The target is Photosystem II extrinsic protein V from Cyanophyceae.

Target sequence: LTEELRTFPINAQGDTAVLSLKEIKKGQQVFNAACAQCHALGVTRTNPDVNLSPEALALATPPRDNIAALVDYIKNPTTYDGFVEISELHPSLKSSDIFPKMRNISEDDLYNVAGYILLQPKVRGEQWG

Starting minibinder sequence: SEIEELETEIKQAEEIIKNLERQLEYREEAPDDGDNRELILAIKYQIINHQLTKLILEVELEEEEEAQQ

Backbone model:
């Protein structure tokens, strides 16, 4: 689990950051608490046509294959084509009344879970997604 | 020592993974129904959780060994 494996795109401009082991541990905890019920192994149990593989994230509109884009999605979830906001159907910071697991998720938690999502295909390959 | 503690935690993660792998083999041989599919998914995810924990501990062990040189 090298620094290279823990290096991720933070935006669409090609900037990168390295997440620490502590940030990866925290991202795992957040994912397990808030995401894994539907996204264990990077699948989407409620919609198997869309998953958390690098290919699926890259083909989303907007692309969701960087940390900032994943953080934005969790704040403002949309359909895969980007046209419709779906906070009533998908957990988000603004729908925590429906999805109480989201109530105490901080900005650092979002950063860490985004890193965890991007890490998984790098260490798991096709077992993720 | 911290090295011995990290080595113990790695061994514990390995034993947990081994036990989960045996449970997975049992479930994959069982009849294929919706409940069994959900159990298989949960076990597979538990395995990857512990595998990531082990990878982190291995880096922490390497860092501790270098610090004690």
């Amino acid at each position: 689990l090298t620094e290279e494996l823990r290096t991720f795109p933070i935006n669409a401009q090609g900037d990168t950051a390295v997440l620490s082991l502590k940030e990866i541990k925290k991202g795992q905890q957040v994912f397990n608490a808030a995401c894994a019920q539907c996204h264990a192994l990077g699948v989407t149990r409620t919609n198997p046509d869309v998953n958390l593989s690098p290919e699926a994230l890259a083909l989303a509109t907007p692309p969701r294959d960087n940390i900032a884009a994943l953080v934005d999605y969790i704040k403002n979830p949309t359909t895969y084509d980007g046209f419709v906001e779906i906070s009533e159907l998908h957990p988000s910071l603004k729908s925590s009344d429906i999805f109480p697991k989201m109530r105490n998720i901080s900005e650092d938690d979002l950063y860490n879970v985004a890193g965890y999502i991007l890490l998984q295909p790098k260490v798991r390959g096709e077992q993720w997604g | 020592s911290e090295i011995e503690e990290l080595e113990t935690e790695i061994k514990q993660a390995e034993e947990i993974i081994k036990n989960l792998e045996r449970q997975l083999e049992y479930r994959e041989e069982a009849p294929d129904d919706g409940d069994n599919r959900e159990l298989i998914l949960a076990i597979k995810y538990q395995i990857i959780n512990h595998q990531l924990t082990k990878l982190i501990l291995e880096v922490e062990l390497e860092e501790e060994e270098e610090a004690q040189q």

All structures and effects on binding described here are computational predictions about the interface, and none has been measured.

## Round 1: E60Q

Binder E60, on helix 2, forms a salt bridge with target K25. With E60Q, computed binding goes down relative to the starting design, which remains the reference, the best design so far. Q60 only grazes target L21, and losing the charge pair is the likely cost.

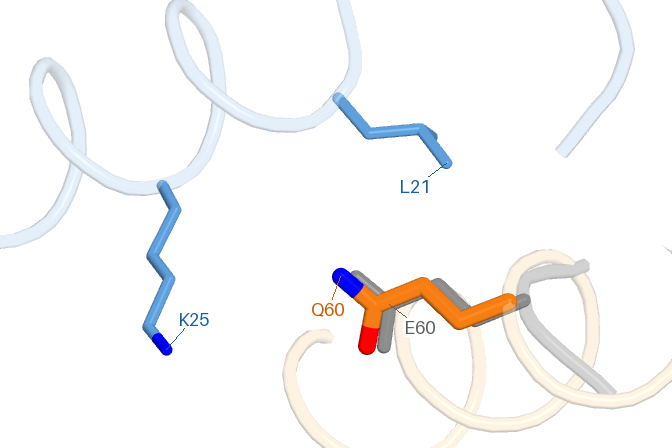
E60Q beside target L21 and K25, with the old side chain in gray, the new one in orange and target residues in blue. Dashes in these pictures mark polar contacts in a single prediction; the text follows the consensus of the predictions, so the two can differ.

## Round 2: L52N

L52N puts a small amide in place of a leucine that rests against target I24, Y116 and L119. The variant is predicted to bind more weakly and is set aside. N52 hydrogen-bonds to target Q28, Q120 and R124, but the leucine's packing is gone, and binder I48 loses target W128. The new bonds probably cannot repay the cost of stripping water from an amide and giving up a hydrophobic patch.

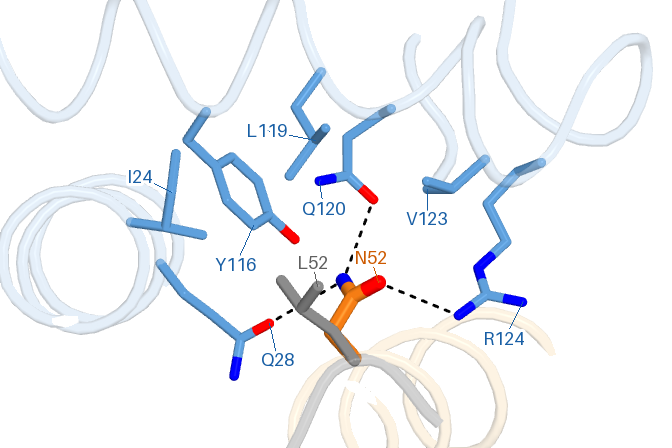
L52N among target I24, Q28, Y116, L119, Q120 and R124.

## Round 3: L41F + T53D

Binder L41 lies against the target's own L41 and R45, while binder T53 just reaches target Q28. L41F + T53D is expected to be a stronger binder and becomes the reference.

F41 keeps both of the leucine's partners and adds target A40 and V43. D53 hydrogen-bonds to target Q28, which gives up its bonds to binder N49 and gains packing from binder L52. Broader coverage of the target loop by the ring is a plausible benefit, though the two swaps cannot be credited separately.

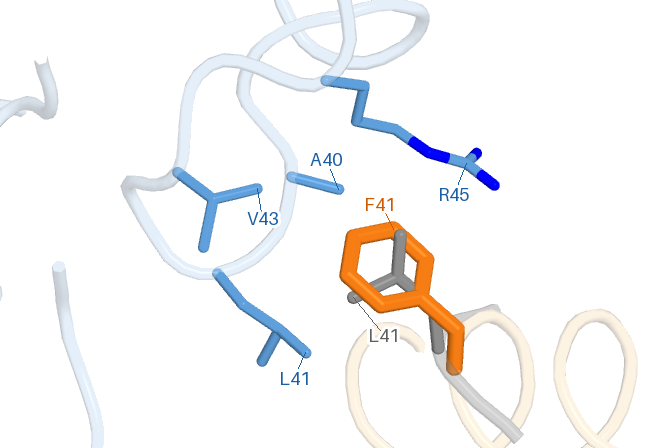
L41F with target A40, L41, V43 and R45.

## Round 4: F41V + I56R

Binder F41 covers target A40, L41, V43 and R45, and binder I56 leans on target K25. Computed binding goes down sharply with F41V + I56R, and the reference stands. The variant cannot be placed reliably on the target, so its contacts are unknown. Valine may be too short to cover the loop, and arginine may be repelled by K25.

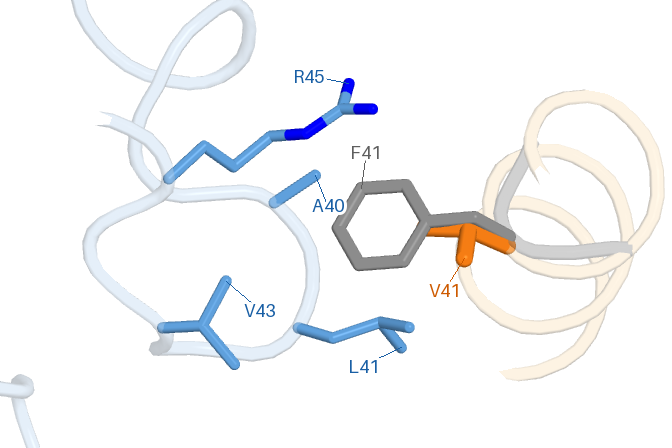
F41V, overlaid on the earlier design's pose, with target A40, L41, V43 and R45.

## Round 5: V59G

V59G removes a helix 2 side chain that touches target L1 and L21. The design is predicted to bind more tightly, and the swap is carried forward.

G59 hardly meets L21, but its neighbours gain contacts: binder L55 with target V123, I56 with target I24, and E63 with target L21. Farther away, binder Y45 loses its packing against target F31 and N32. Glycine usually destabilizes a helix, but here the lost bulk may let this end settle better against the target.

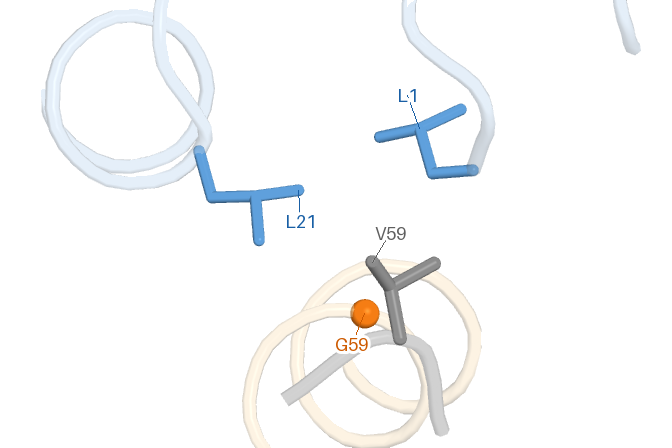
V59G beside target L1 and L21.

## Round 6: L55Y + E60D

In the reference, binder L55 contacts target V123, and E60 now only skims target L21. L55Y + E60D is expected to be a weaker binder and is dropped. Y55 keeps V123 and adds packing and a backbone-to-backbone hydrogen bond with target L1, while D60 stays marginal. Binder Q51 loses its packing against target R124, but the contacts do not clearly explain the decline.

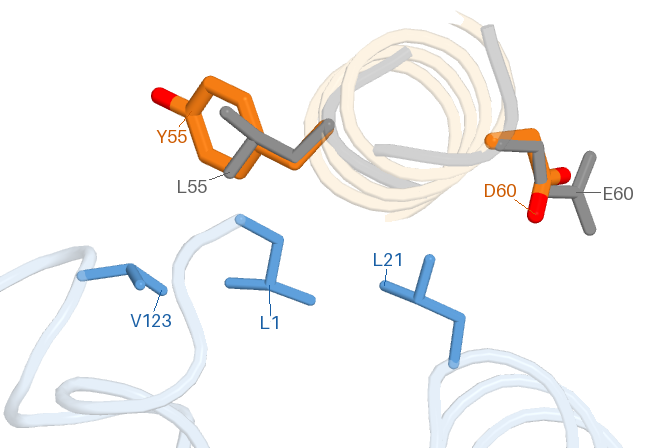
L55Y + E60D with target L1, L21 and V123.

## Round 7: F41Y + E60V

F41Y + E60V adds a hydroxyl to the ring covering target A40, L41, V43 and R45, and replaces the glutamate near target L21. Computed binding is about the same, so neither swap is kept. Y41 hydrogen-bonds to the A40 backbone but loses V43, and V60 rests on L21. Binder D53 trades its bond to target Q28 for a salt bridge with K25, while binder I48 loses target W128. Gains and losses may cancel.

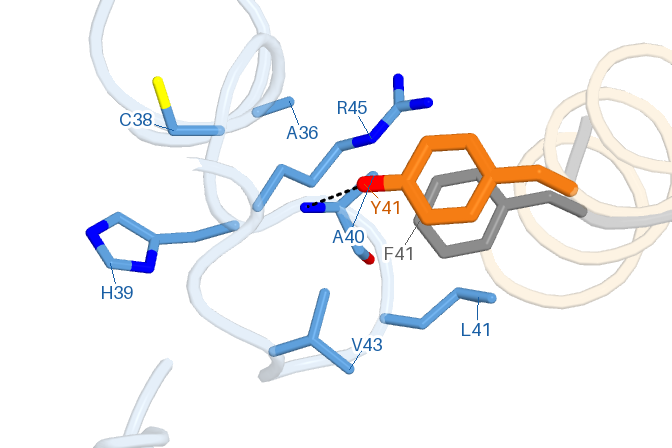
F41Y with nearby target residues, including A40, L41, V43 and R45.

## Round 8: E60L

E60L alone replaces the glutamate that brushes target L21. The variant is predicted to bind about as tightly as the reference, which stays. L60 settles against L21, while binder D53 loses its bond to target Q28 and binder L55 loses target V123. As with valine, extra hydrophobic contact here seems to bring no net benefit.

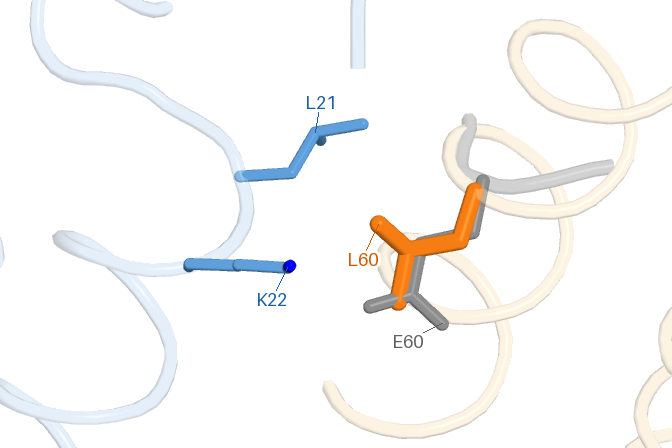
E60L beside target L21 and K22.

## Round 9: I48Q

Binder I48, in the middle of the binding face, touches target L41, R124 and W128, and its backbone hydrogen-bonds to R124. With I48Q, computed binding goes up, giving a new reference.

Q48 gives up W128 but keeps the other contacts and adds a hydrogen bond to the backbone of target Q127. Binder N49 bonds to target Q28 again in place of D53, and binder Y45 regains its packing against target N32. Glutamine probably suits this site because its methylene groups preserve packing while its amide reaches a polar partner. N52, by contrast, keeps none of the packing it replaces.

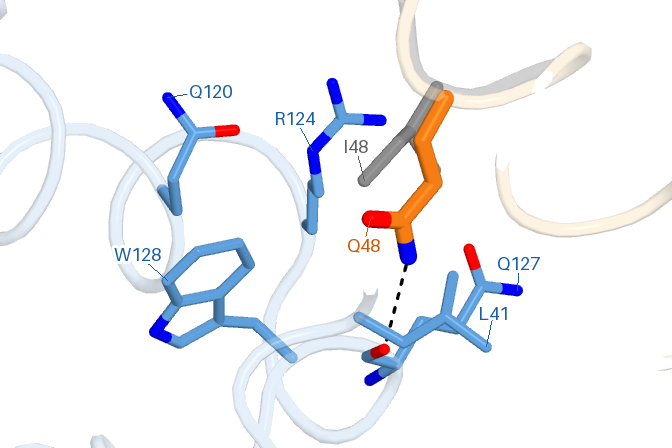
I48Q among target L41, Q120, R124, Q127 and W128.

## Round 10: Q12E

Q12E adds a negative charge on binder helix 1, where Q12 has no lasting contact with the target. Computed binding holds level, and the reference is retained. E12 finds no partner either.

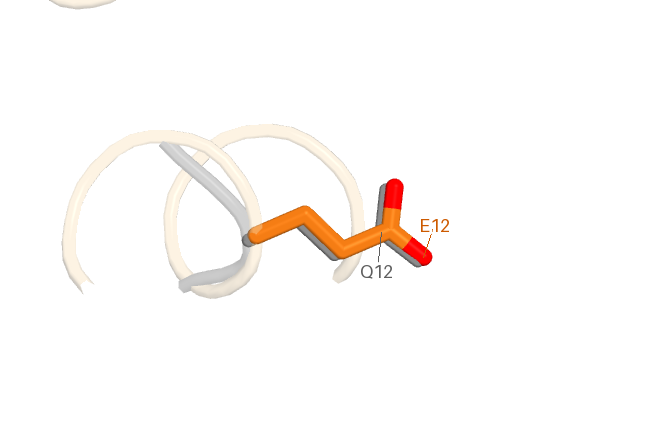
Q12E, with no target residue close enough to draw.

## Round 11: N19D

N19D turns another helix 1 amide without a target partner into an acid. The variant is expected to be neither stronger nor weaker and is not kept. D19 also stays off the interface, which probably explains the indifference.

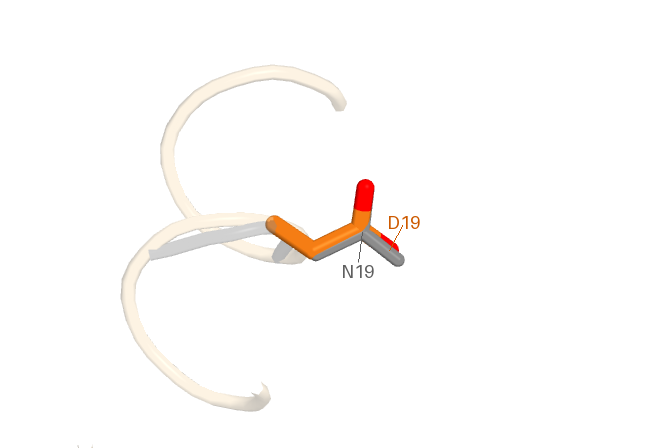
N19D, with no target residue in drawing range.

## Round 12: T8A + N19D

T8A + N19D alters two helix 1 residues that do not engage the target. Predicted binding is essentially unchanged, and the reference stands. Neither new residue makes a steady contact, and a salt bridge between binder E63 and target R6 disappears without evident cost.

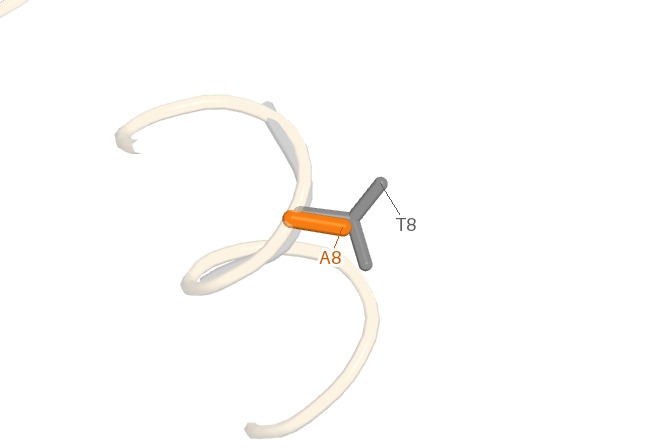
T8A, with no target residue near enough to show.

## Round 13: E66A

E66A removes a charge near the end of binder helix 2, where E66 has no steady partner. Computed binding stays about level, and the swap is left behind. A66 likewise appears to lie beyond the binding face.

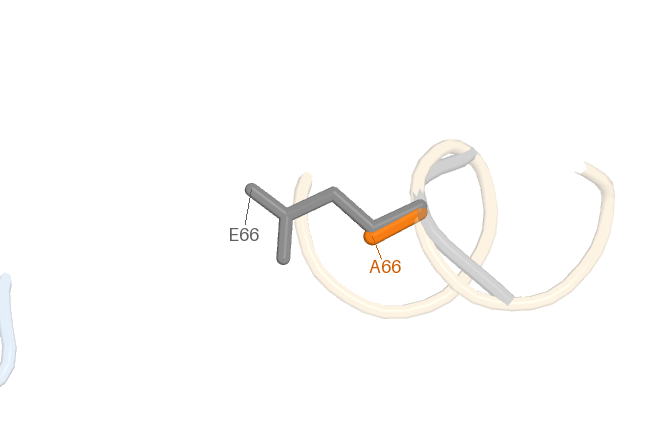
E66A, with no target residue close enough to appear.

## Round 14: K18A + Q51E

Binder K18 on helix 1 is off the interface, whereas Q51 hydrogen-bonds to target R124. K18A + Q51E is predicted to bind much like the reference and is not adopted. A18 makes no steady contact, E51 forms a salt bridge with R124, and binder D53 regains its bond to target Q28. The greater cost of desolvating a charge may offset the added attraction.

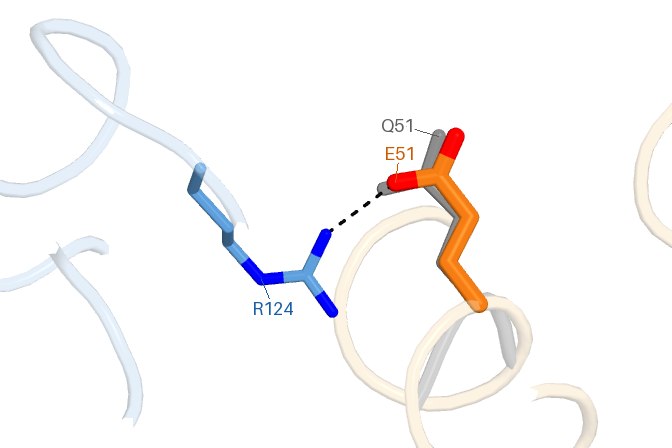
Q51E beside target R124.

## Round 15: A13N

A13N enlarges a helix 1 residue with no regular target contact. The variant is expected to be a comparable binder, leaving the reference in place. N13 gains no partner, and binder E63 again loses its bridge to target R6, suggesting that this pair contributes little.

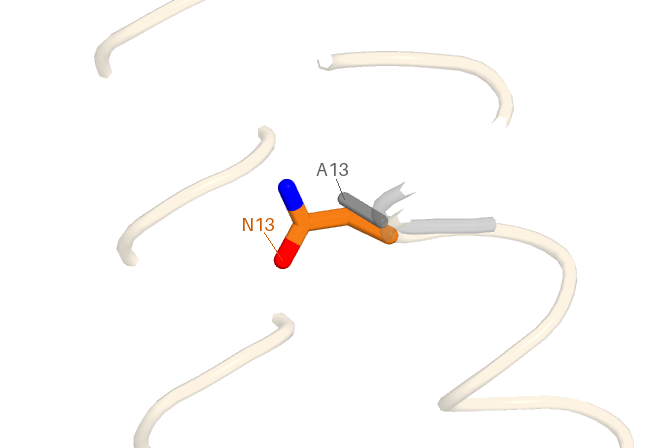
A13N, with no target residue near enough to draw.

## Round 16: L55Y

L55Y, now on its own, replaces the leucine lying against target V123. Computed binding is about unchanged, and leucine stays. Y55 again keeps V123 and adds packing and a backbone hydrogen bond to target L1, perhaps worth little at a mobile chain end. This points toward E60D as the liability in round 6, although the reference has since gained Q48.

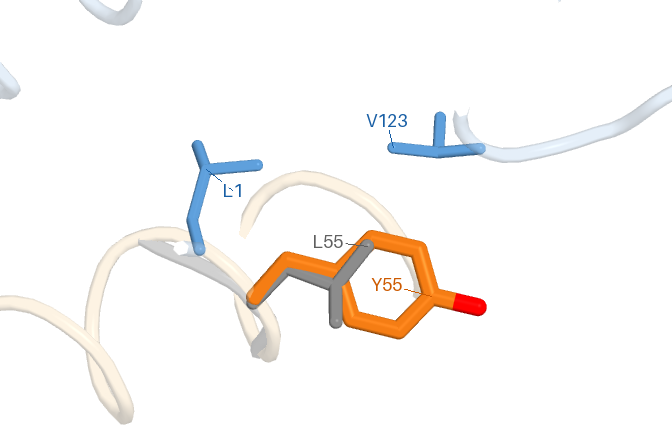
L55Y with target L1 and V123.

## Round 17: D35E

D35E lengthens an acidic side chain early in helix 2 that has no stable target contact. The design is predicted to bind about equally well, and the swap is not retained. Even with the extra reach, E35 finds no partner.

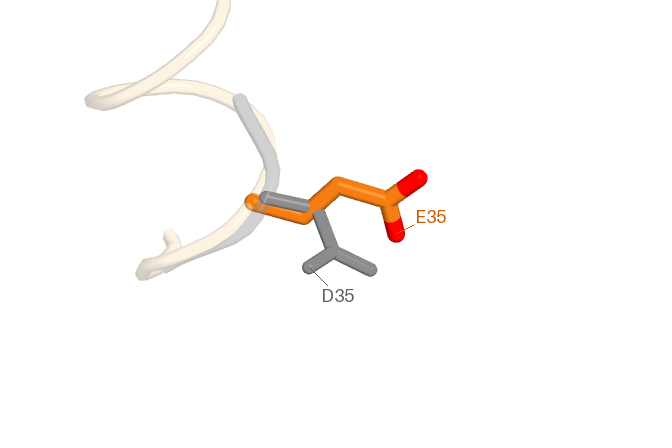
D35E, with no target residue within drawing distance.

## Round 18: Y45H + G59L

Binder Y45 hydrogen-bonds to target N32 and lies across N32, A36 and A40, while binder G59 grazes target L1 and L21. Y45H + G59L is predicted to bind more weakly, so the reference holds.

H45 keeps the hydrogen bond but packs only against A40. L59 contacts L21 and binder E60 regains target K25, while binder N49 loses its bonds to target Q28. The smaller, more polar ring may cover the target less well, and renewed bulk at 59 may undo the benefit of glycine. Either swap could be responsible.

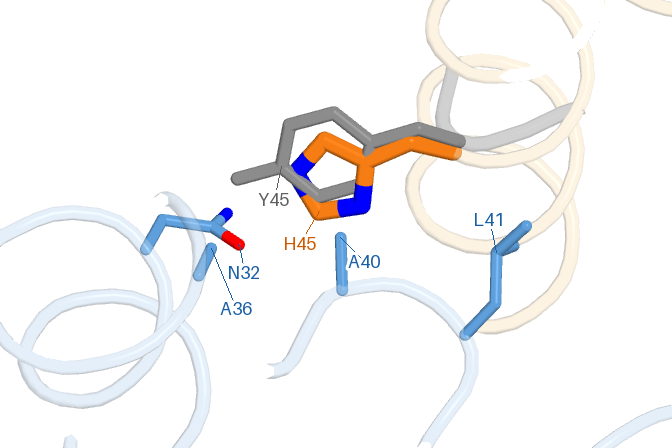
Y45H with target N32, A36, A40 and L41.

## Round 19: E25A + Y45F

E25A + Y45F trims a helix 1 glutamate with no target partner and removes the hydroxyl from the ring that meets target N32, A36 and A40. Computed binding remains about the same, and neither swap is carried forward. A25 stays off the interface, and F45 loses N32 but still covers both alanines. Taken with H45, this suggests that ring packing matters more than the hydrogen bond.

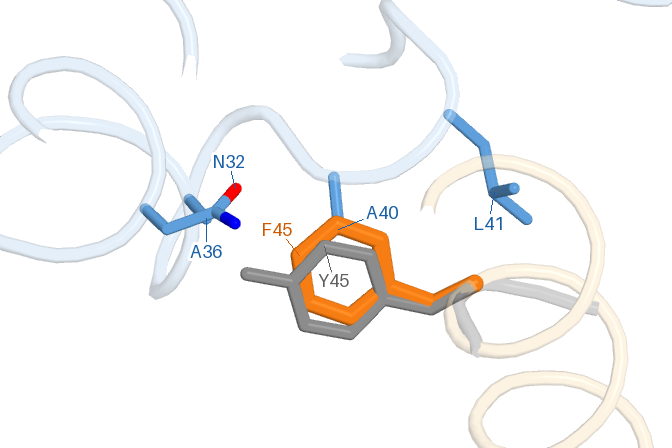
Y45F with target N32, A36, A40 and L41.

## The final design and what the target wants

The best design is the reference from round 9, carrying L41F + I48Q + T53D + V59G. It is predicted to bind far more tightly than the starting design, with a confidently modelled interface.

Final sequence: SEIEELETEIKQAEEIIKNLERQLEYREEAPDDGDNRELIFAIKYQIQNHQLDKLILEGELEEEEEAQQ

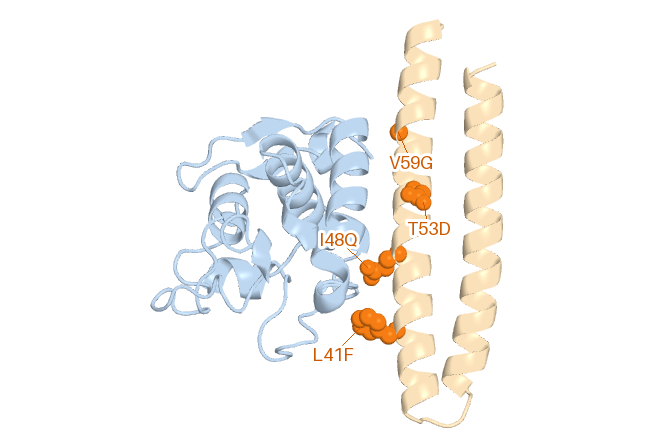
The final complex, with the target in pale blue, the binder in pale orange and side chains that differ from the start as orange spheres.

The predictions favor an interface carried by one face of binder helix 2. Aromatic rings at binder positions 41 and 45 cover the target surface around A36, A40, L41 and V43, and phenylalanine or tyrosine appears acceptable at either. Position 48 favors glutamine, which both packs and reaches the backbone of target Q127. Position 52 favors a hydrophobic side chain against target I24 and Y116, supported by binder L55 and I56, and position 59 does best with glycine.

Polar contacts surround these: binder E38 with target R45, N49 with target Q28 and N32, and Q51 with target R124. Binder D53 has no steady contact in the final model, and its own value is unresolved.

The predictions argue against a small polar residue at 52 and, less certainly, against valine at 41, histidine at 45, arginine at 56, leucine at 59 and aspartate at 60, each seen only in a paired swap. Glutamine at 60 lowers computed binding when it breaks the bridge to target K25, while hydrophobic residues there are tolerated once that bridge is absent. The swaps on helix 1 and at the ends of helix 2 offer no predicted gain.